# Substitutions in an antibody Fv against Wolbachia BolA

The target was the stress-induced morphogen BolA from an unclassified Wolbachia: MVIVIHELGEIIRQLFSDADIKINDLAGDDSHYYLKITSKHFLEKTKIEQYRIAYKALEGQSIHALQLETST

The starting binder was an antibody Fv: VH: EVQLVESGGGLVQPGGSLRLSCVASGLTFRYYESSWVRQAPGKGLEWVSAITGYKGYTYYSDSVKGRFTISRDSSMNTLYLQMDSLRVEDTAVYFCARPPEDPRTVDYRSDDRFHYWGQGTLVTVSS VL: QSVVTQPPSVSAAPGQKVTISCSGGSFLKDSPYVSWYQQLPGTAPKLLIYDNNKRPSGIPDRFSGSKSGTSATLDITGLQTGDEADYYCGTIDNSRNTVVFGGGTKLTVL

Computed backbone of the complex, before any changes:
Amino acid sequence: MVIVIHELGEIIRQLFSDADIKINDLAGDDSHYYLKITSKHFLEKTKIEQYRIAYKALEGQSIHALQLETST
Amino acid sequence: EVQLVESGGGLVQPGGSLRLSCVASGLTFRYYESSWVRQAPGKGLEWVSAITGYKGYTYYSDSVKGRFTISRDSSMNTLYLQMDSLRVEDTAVYFCARPPEDPRTVDYRSDDRFHYWGQGTLVTVSS
Amino acid sequence: QSVVTQPPSVSAAPGQKVTISCSGGSFLKDSPYVSWYQQLPGTAPKLLIYDNNKRPSGIPDRFSGSKSGTSATLDITGLQTGDEADYYCGTIDNSRNTVVFGGGTKLTVL
């Protein structure tokens, strides 16, 4: 089942309630997303740690491809 | 043609209840955050409540928490505001509002969420 | 307790320029974008500016917005008598999932 971009946005917003979140549907196909999360949860963490936090939070979602950017 | 139309306002005594409706045509409440904003006579705008488009998470201003409930019908063409335990200070014109259609992006920093507005419905809370 | 403030009124003659401020201190420095609304007497608000400086379709370019540091401004040039209205700034408090409006500015065109 393919996730709609606004469903993805709500899920991420719930998980990172302090965050600024931007999502683009890169190909218009509900399958390939760019995701940027700006959150205080990433303060004093390495980029690798930030990515692990983000990917773990998205575990179990039906996302075929994700281009991820994390920021503080 | 996109249109939002509020109804259900009227005169009610303190402690009473009203249910406001906002009927959409040319657009839907599915997938898009939808909001109520109010304006007391001669006063500024005050955000009241919002409901998210997918999971239906609800958010309320502190002034209405525990007294007001935002909801939608199953067809996603009508937004509701159930108002209980009404107070004189709830007297206002109530507007519904919604962002423009955007199937390709979500940006929670963006604040075009009050792009579409209804014309409002007046609620008067008075003895 | 609005965290953003606006002057209660401004006035200018037709053809002139007016600037309306929206001040929020550190809240606006770290906050999402600012929006601006026009409310003509007896009508619903109308979105003039979103994301600090973008105009929805149908808004003329004599309306412009900016945000710098702790404040935002709405500039209206070539004032017309039809611009006489209340103007509100708004922004989002992501940490509380709430929206904050300024107190409004009444523009009088003399």

Residues are numbered sequentially along each chain, not by an antibody scheme. All structures and binding changes described here were predicted by a computational model, and none was measured.

## The site

The Fv covered a target helix and a neighbouring strand. On the helix, heavy-chain residues 52 to 55 of CDR-H2 hydrogen-bonded to target Glu10, while heavy-chain Tyr32 and Asp102 met target His6. Along the strand, heavy-chain Arg104, Val106 and Tyr108 of CDR-H3 paired backbone to backbone with target Asp25, Ile23 and Ile21. Heavy-chain Arg109 formed a salt bridge with target Asp20, and CDR-L3 reached target Asp20 and Arg13.

## Trial 1: heavy-chain Lys55Leu/light-chain Asn94Arg

Heavy-chain Lys55Leu with light-chain Asn94Arg was predicted to be beneficial and became the running best. Leu55 kept the backbone hydrogen bond to target Glu10 and added packing against it. Arg94 replaced a hydrogen bond to target Asp20 with packing and a salt bridge, pairing opposite charges. Either substitution could have supplied the gain.

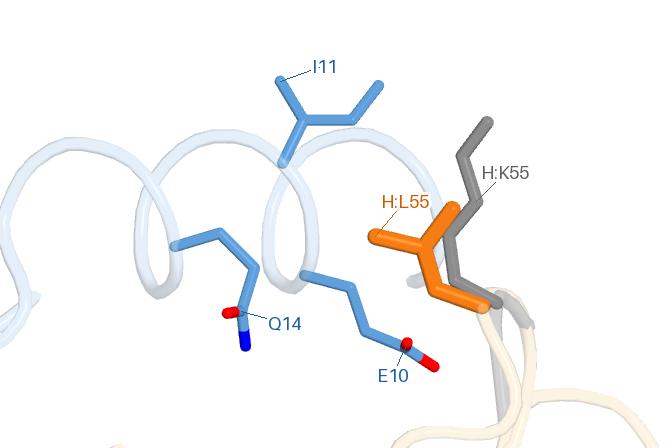
Heavy-chain Lys55Leu, with the old side chain in gray, the new one in orange, and target Glu10, Ile11 and Gln14 in blue. Throughout, dashed lines are the polar contacts of just the one model drawn; the text follows the consensus of the predictions, so the two can differ.

## Trial 2: heavy-chain Thr105Ile

Heavy-chain Thr105Ile scored below the running best. Threonine only grazed target Ile5, His6, Ile23 and Asn24, and isoleucine added just a faint contact with target Lys22. The extra hydrophobic bulk apparently found little to bury itself against, and the salt bridge from heavy-chain Arg109 to target Asp20 was lost.

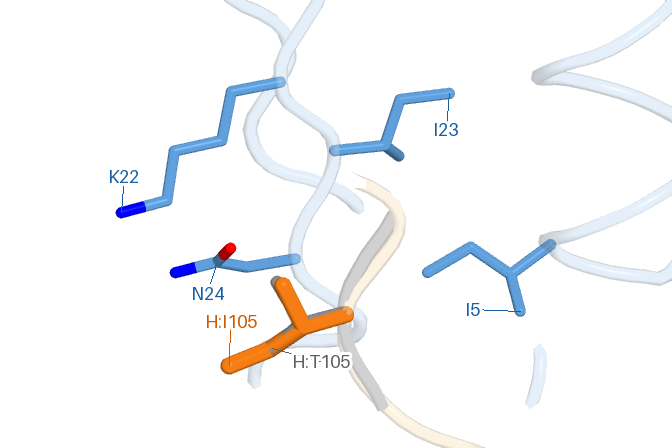
Heavy-chain Thr105Ile beside target Ile5, Lys22, Ile23 and Asn24.

## Trial 3: heavy-chain Tyr54Ala

Heavy-chain Tyr54Ala was predicted to be neutral and was not kept. Alanine preserved the backbone hydrogen bond to target Glu10 and the packing against Glu7, and also touched target His6. The aromatic ring therefore seemed dispensable.

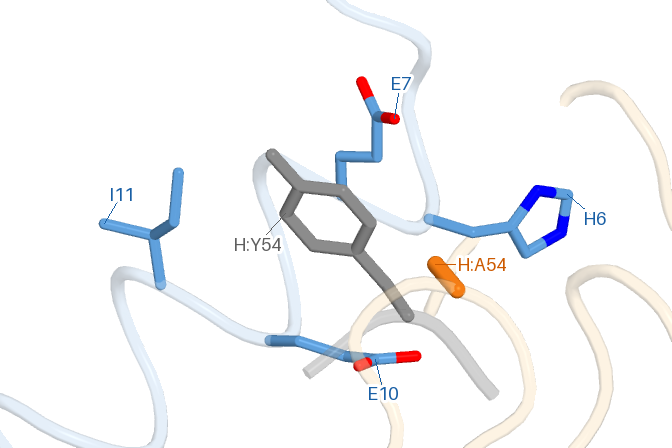
Heavy-chain Tyr54Ala with target His6, Glu7, Glu10 and Ile11.

## Trial 4: heavy-chain Val106Trp/Arg113Gln

The heavy-chain pair Val106Trp/Arg113Gln was predicted to be deleterious. Val106 had rested against target Ile5, His6 and Ile23, while Arg113 had lain near the like-charged target Arg13. The variant could not be placed reliably on the target, so its contacts offered no explanation and neither substitution could be blamed alone.

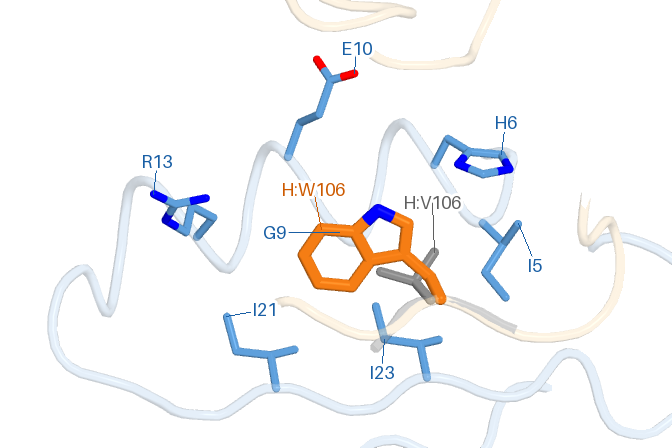
Heavy-chain Val106Trp among target Ile5, His6, Gly9, Arg13, Ile21 and Ile23.

## Trial 5: heavy-chain Thr105Phe

With heavy-chain Thr105Phe, the design scored below the running best. Threonine had only skimmed the target around Ile23 and Asn24. A large ring may have been hard to accommodate there, but the modelled complex was too uncertain to show it.

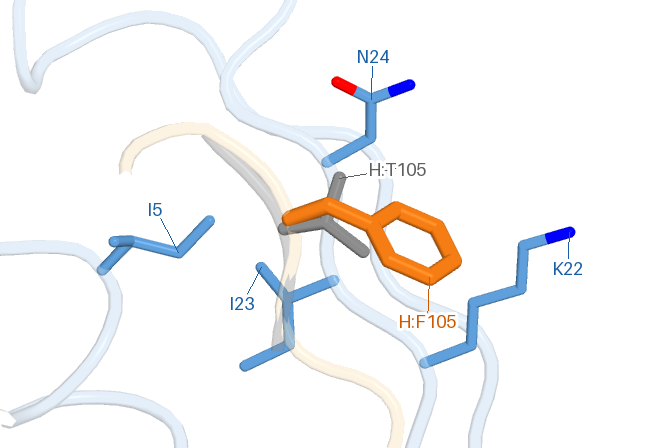
Heavy-chain Thr105Phe near target Ile5, Lys22, Ile23 and Asn24.

## Trial 6: heavy-chain Gly53Tyr/Tyr54Phe/Asp107Glu

Together, heavy-chain Gly53Tyr/Tyr54Phe/Asp107Glu were predicted to be deleterious. Both CDR-H2 positions kept their backbone bonds to target Glu10, Phe54 extended its packing to target Val4, His6 and Glu10, and Glu107 gained a salt bridge with target Lys22. However, heavy-chain Arg109 lost its bridge to target Asp20. That loss, or the removal of a flexible glycine, may have outweighed the added contacts.

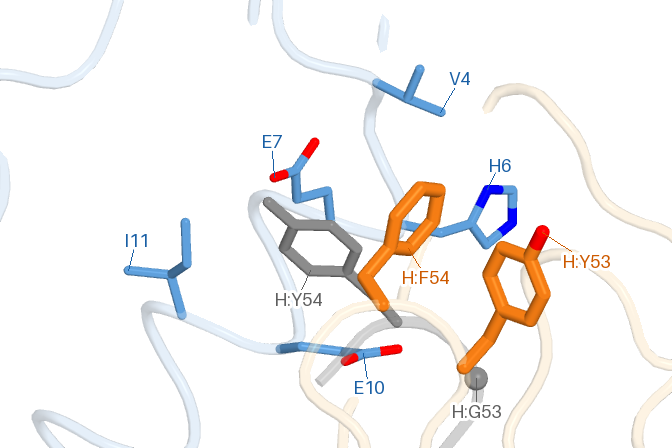
Heavy-chain Gly53Tyr/Tyr54Phe with target Val4, His6, Glu7, Glu10 and Ile11.

## Trial 7: heavy-chain Tyr32Leu/Gly53Leu/Asp107Glu

Heavy-chain Tyr32Leu/Gly53Leu/Asp107Glu scored below the running best. The original residues had contacted target His6, Glu10 and Lys22, respectively, and no dependable arrangement emerged for their replacements. This trial and the previous one both removed Gly53 and introduced Glu107, so those effects could not be separated.

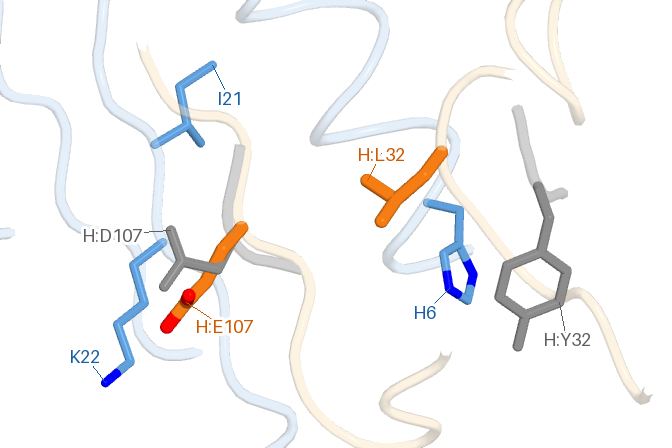
Heavy-chain Tyr32Leu/Asp107Glu with target His6, Ile21 and Lys22.

## Trial 8: heavy-chain Pro103Glu

Heavy-chain Pro103Glu scored about level with the running best and was not carried forward. Proline brushed target Ile5 and His6, and glutamate brushed these and Asp25. Neither engaged the target firmly, which probably explained the tolerance at this CDR-H3 position.

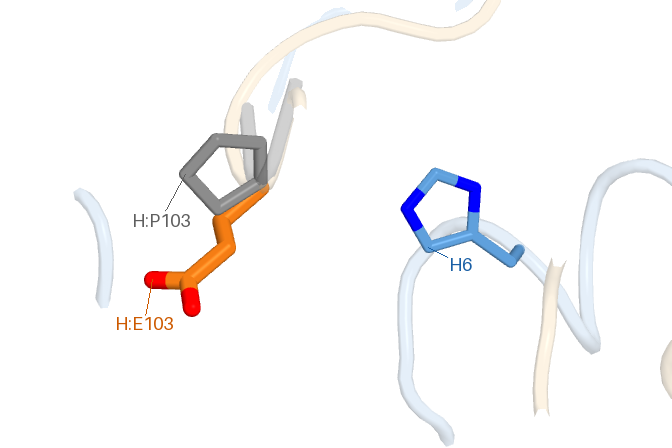
Heavy-chain Pro103Glu near target His6.

## Trial 9: heavy-chain Tyr54Ala/Val106Trp

The prediction for heavy-chain Tyr54Ala/Val106Trp was neutral, leaving the running best unchanged. Ala54 behaved as it had alone. Trp106 kept valine's contacts and reached further, to target Gly9, Arg13 and Ile21. Meanwhile, heavy-chain Tyr108 lost its packing against target Gly9 and its hydrogen bond to the Glu10 backbone, and heavy-chain Arg109 lost its bridge to target Asp20. The two aromatic side chains appeared to compete for the same space.

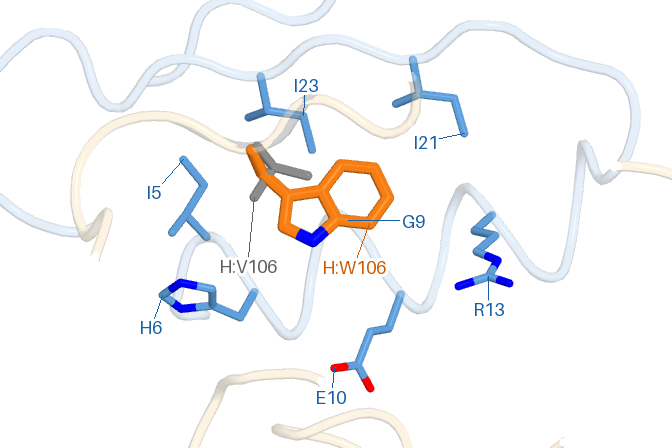
Heavy-chain Val106Trp with target Ile5, His6, Gly9, Glu10, Arg13, Ile21 and Ile23.

## Trial 10: heavy-chain Tyr54Asn

Heavy-chain Tyr54Asn was predicted to be deleterious. Tyrosine had lain against target Glu7, but the variant gave no trustworthy complex for comparison. Since alanine was tolerated, losing the ring was an unlikely cause; asparagine's polarity or backbone preferences may have mattered instead.

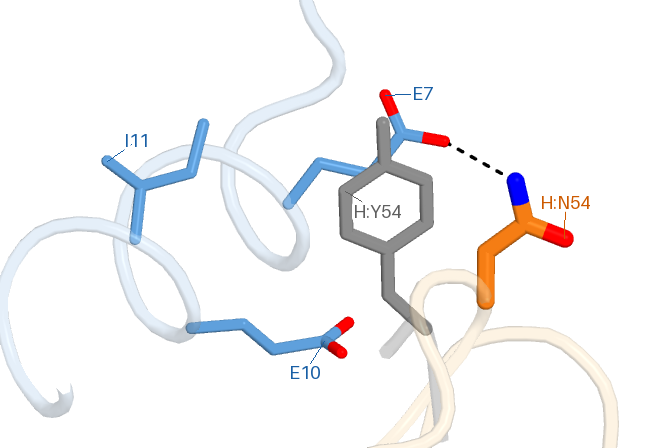
Heavy-chain Tyr54Asn beside target Glu7, Glu10 and Ile11.

## Trial 11: heavy-chain Leu55Asp

The heavy-chain Leu55Asp variant scored below the running best. The backbone bond to target Glu10 survived, but leucine's packing disappeared and the new carboxylate sat close to target Glu7 and Glu10. Repulsion from this acidic face of the helix was a likely cause.

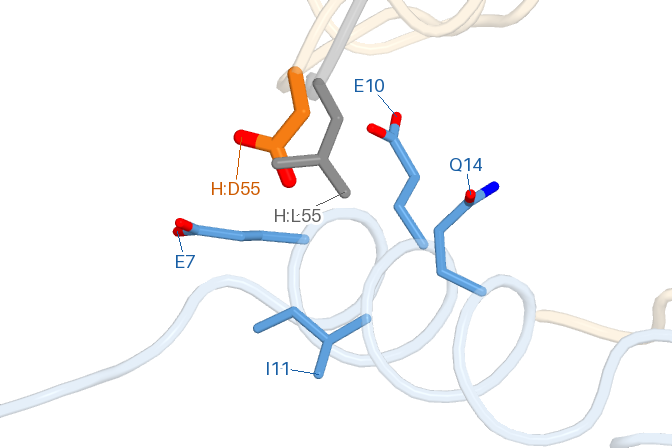
Heavy-chain Leu55Asp with target Glu7, Glu10, Ile11 and Gln14.

## Trial 12: heavy-chain Thr52Ser/Thr105Glu/light-chain Asn97Asp

Combining heavy-chain Thr52Ser/Thr105Glu with light-chain Asn97Asp was predicted to be deleterious. Ser52 retained the contacts with target Glu10. At the other two positions, faint contacts gave way to a hydrogen bond from Glu105 to target Asn24 and a salt bridge from Asp97 to target Arg13. Yet heavy-chain Arg109 lost its bridge to target Asp20 and lay near the positive target Lys22, a change that may have cost more than the new bonds supplied.

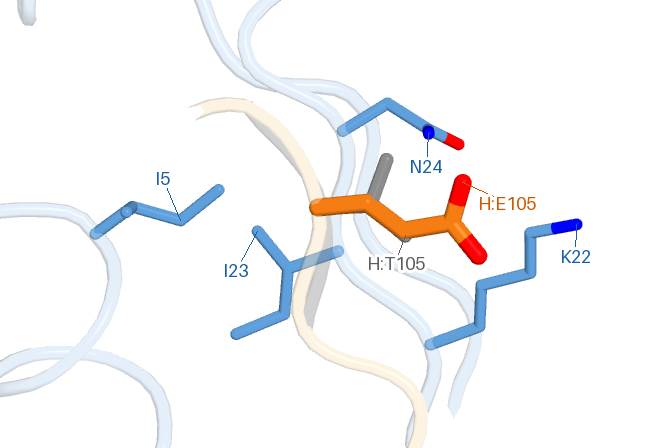
Heavy-chain Thr105Glu with target Ile5, Lys22, Ile23 and Asn24.

## Trial 13: heavy-chain Phe29Tyr/Val106Trp/Tyr108Asn

Heavy-chain Phe29Tyr/Val106Trp/Tyr108Asn scored above the running best, and all three substitutions were carried forward. Trp106 again spanned helix and strand. Asn108 gave up tyrosine's helix contacts but kept the pairing with target Ile21, and its side chain hydrogen-bonded to the backbone of target Ala19 and Ile21. Target Arg13 gained a salt bridge with heavy-chain Asp111 and was no longer close to heavy-chain Arg113.

Tryptophan had brought no gain in either variant that retained Tyr108, so the smaller asparagine plausibly made room for it. Position 29 in CDR-H1 had no stable target contact before or after, although a contribution could not be excluded.

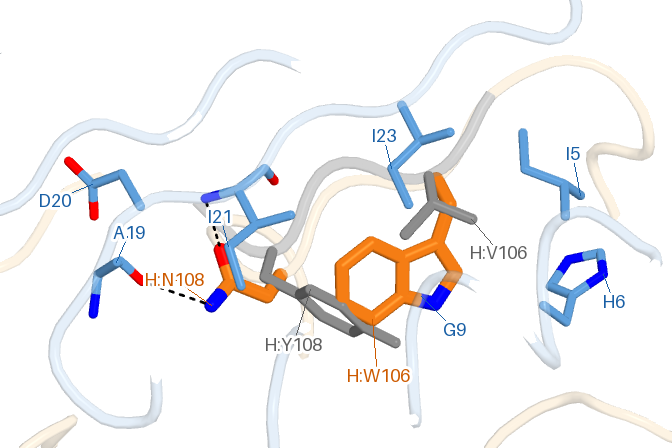
Heavy-chain Val106Trp/Tyr108Asn with target Ile5, His6, Gly9, Ala19, Asp20, Ile21 and Ile23.

## Trial 14: heavy-chain Thr105Gly

Against the new running best, heavy-chain Thr105Gly was predicted to be deleterious. The light contacts with target Ile5, Ile23 and Asn24 persisted and CDR-H2 gained packing on the helix, while heavy-chain Asp111 lost its bridge to target Arg13. Because larger residues had also fared worse, threonine may have suited the shape of the loop in a way the contacts did not reveal.

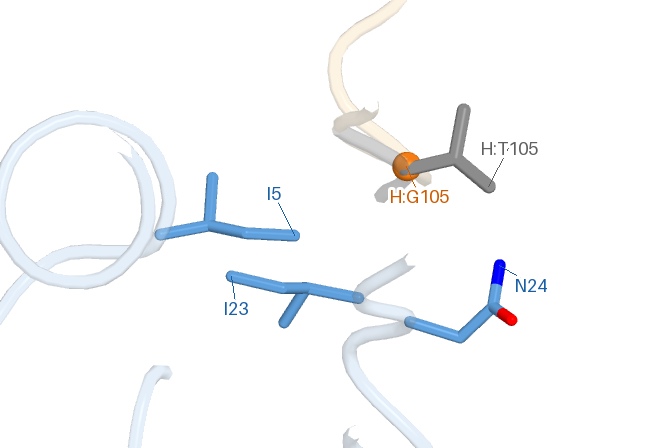
Heavy-chain Thr105Gly near target Ile5, Ile23 and Asn24.

## Trial 15: heavy-chain Thr52Asp/Asp107Met/Asn108Ser

Heavy-chain Thr52Asp/Asp107Met/Asn108Ser scored far below the running best. No reliable complex was obtained, so only the earlier contacts offered clues. Asp52 put a negative charge where threonine had hydrogen-bonded to target Glu10, and Ser108 may have been too short to reproduce asparagine's bonds to the target backbone. Met107 removed an acid that had lightly touched target Lys22. Their separate costs remained unknown.

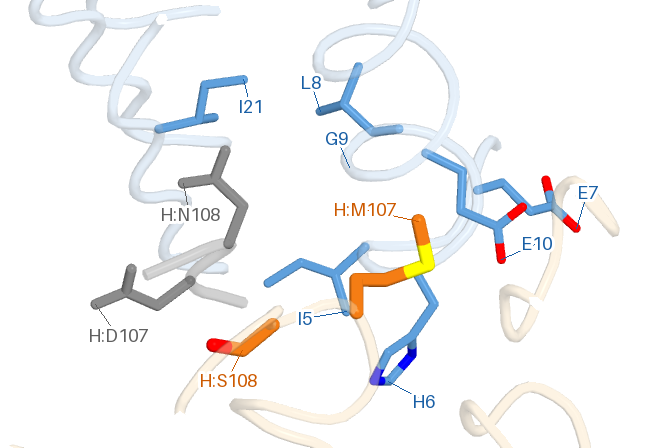
Heavy-chain Asp107Met/Asn108Ser laid onto the earlier design's pose, with target Ile5 through Glu10 and Ile21.

## Trial 16: heavy-chain Tyr54Arg/Arg109Gly

Heavy-chain Tyr54Arg/Arg109Gly was predicted to be neutral and was not adopted. Arg54 formed a salt bridge with target Glu7, and neighbouring binder residues gained helix packing, but heavy-chain positions 54 and 55 lost their backbone bonds to target Glu10. Gly109 gave up arginine's packing against target Asp20 along with its unfavourable proximity to Lys22. Target Arg13 lost its bridge to heavy-chain Asp111 and again lay near heavy-chain Arg113. Gains and losses seemingly cancelled.

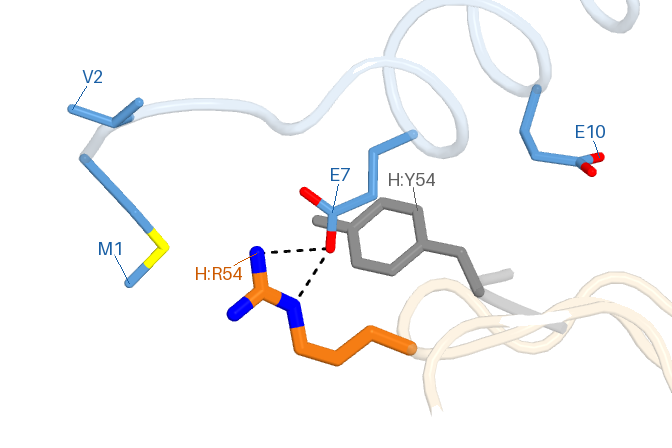
Heavy-chain Tyr54Arg with target Met1, Val2, Glu7 and Glu10.

## Trial 17: heavy-chain Asp102Asn

Heavy-chain Asp102Asn was predicted to be beneficial and was kept. Both residues made the same backbone hydrogen bond to target His6. Elsewhere, heavy-chain Thr52 lost packing against target Glu10, and heavy-chain Asp111 lost its bridge to target Arg13, so the contacts did not explain the gain. Removing a negative charge from a loop facing an acid-rich site was one possible reason.

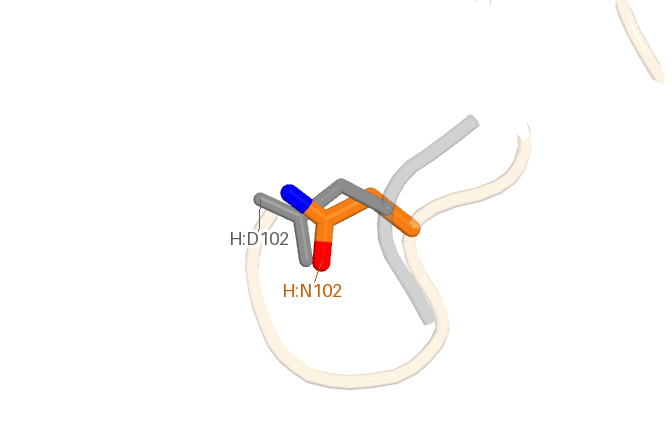
Heavy-chain Asp102Asn, with no target residue near enough to be drawn.

## The final design

The best design overall came from trial 17: VH: EVQLVESGGGLVQPGGSLRLSCVASGLTYRYYESSWVRQAPGKGLEWVSAITGYLGYTYYSDSVKGRFTISRDSSMNTLYLQMDSLRVEDTAVYFCARPPENPRTWDNRSDDRFHYWGQGTLVTVSS VL: QSVVTQPPSVSAAPGQKVTISCSGGSFLKDSPYVSWYQQLPGTAPKLLIYDNNKRPSGIPDRFSGSKSGTSATLDITGLQTGDEADYYCGTIDRSRNTVVFGGGTKLTVL

It carried heavy-chain Phe29Tyr/Lys55Leu/Asp102Asn/Val106Trp/Tyr108Asn and light-chain Asn94Arg. It scored far above the start, and its interface was predicted with moderate confidence. In this model, heavy-chain Tyr29 did reach the target, packing against Val4 and His6 and hydrogen-bonding to Glu7.

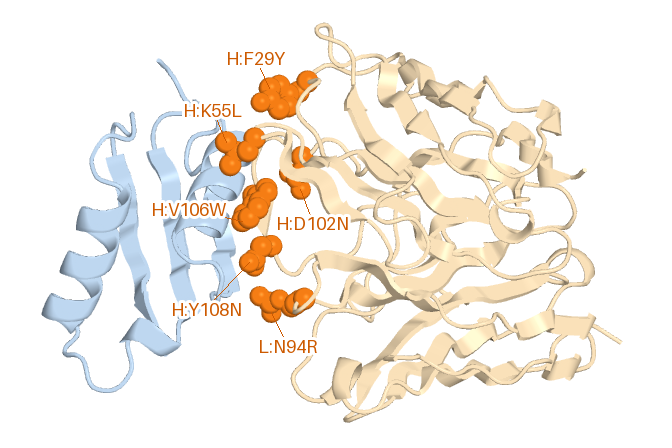
The whole final complex, with the target in pale blue, the binder in pale orange and the side chains that differ from the start as orange spheres.

## What this target wanted from a binder

The predictions favored a CDR-H3 that paired with the target strand through the backbone of heavy-chain positions 104, 106 and 108. A large aromatic at 106, bridging helix and strand, did best in a combination that included the smaller, hydrogen-bonding asparagine at 108. Neutral asparagine was preferred to aspartate at heavy-chain 102, and threonine at 105 outscored every variant that replaced it.

Around target Glu10, the favored designs kept a heavy-chain hydroxyl at 52, glycine at 53 and a nonpolar leucine at 55, with backbone hydrogen bonds from 53 to 55. Heavy-chain 54 accepted tyrosine or alanine but not asparagine. Target Asp20 was met by a positive side chain at light-chain 94.

The predictions argued against placing acids beside target Glu7 and Glu10, and showed no benefit from crowding large aromatics into both heavy-chain 106 and 108. Added salt bridges did not ensure a better design, particularly when existing contacts were lost in exchange.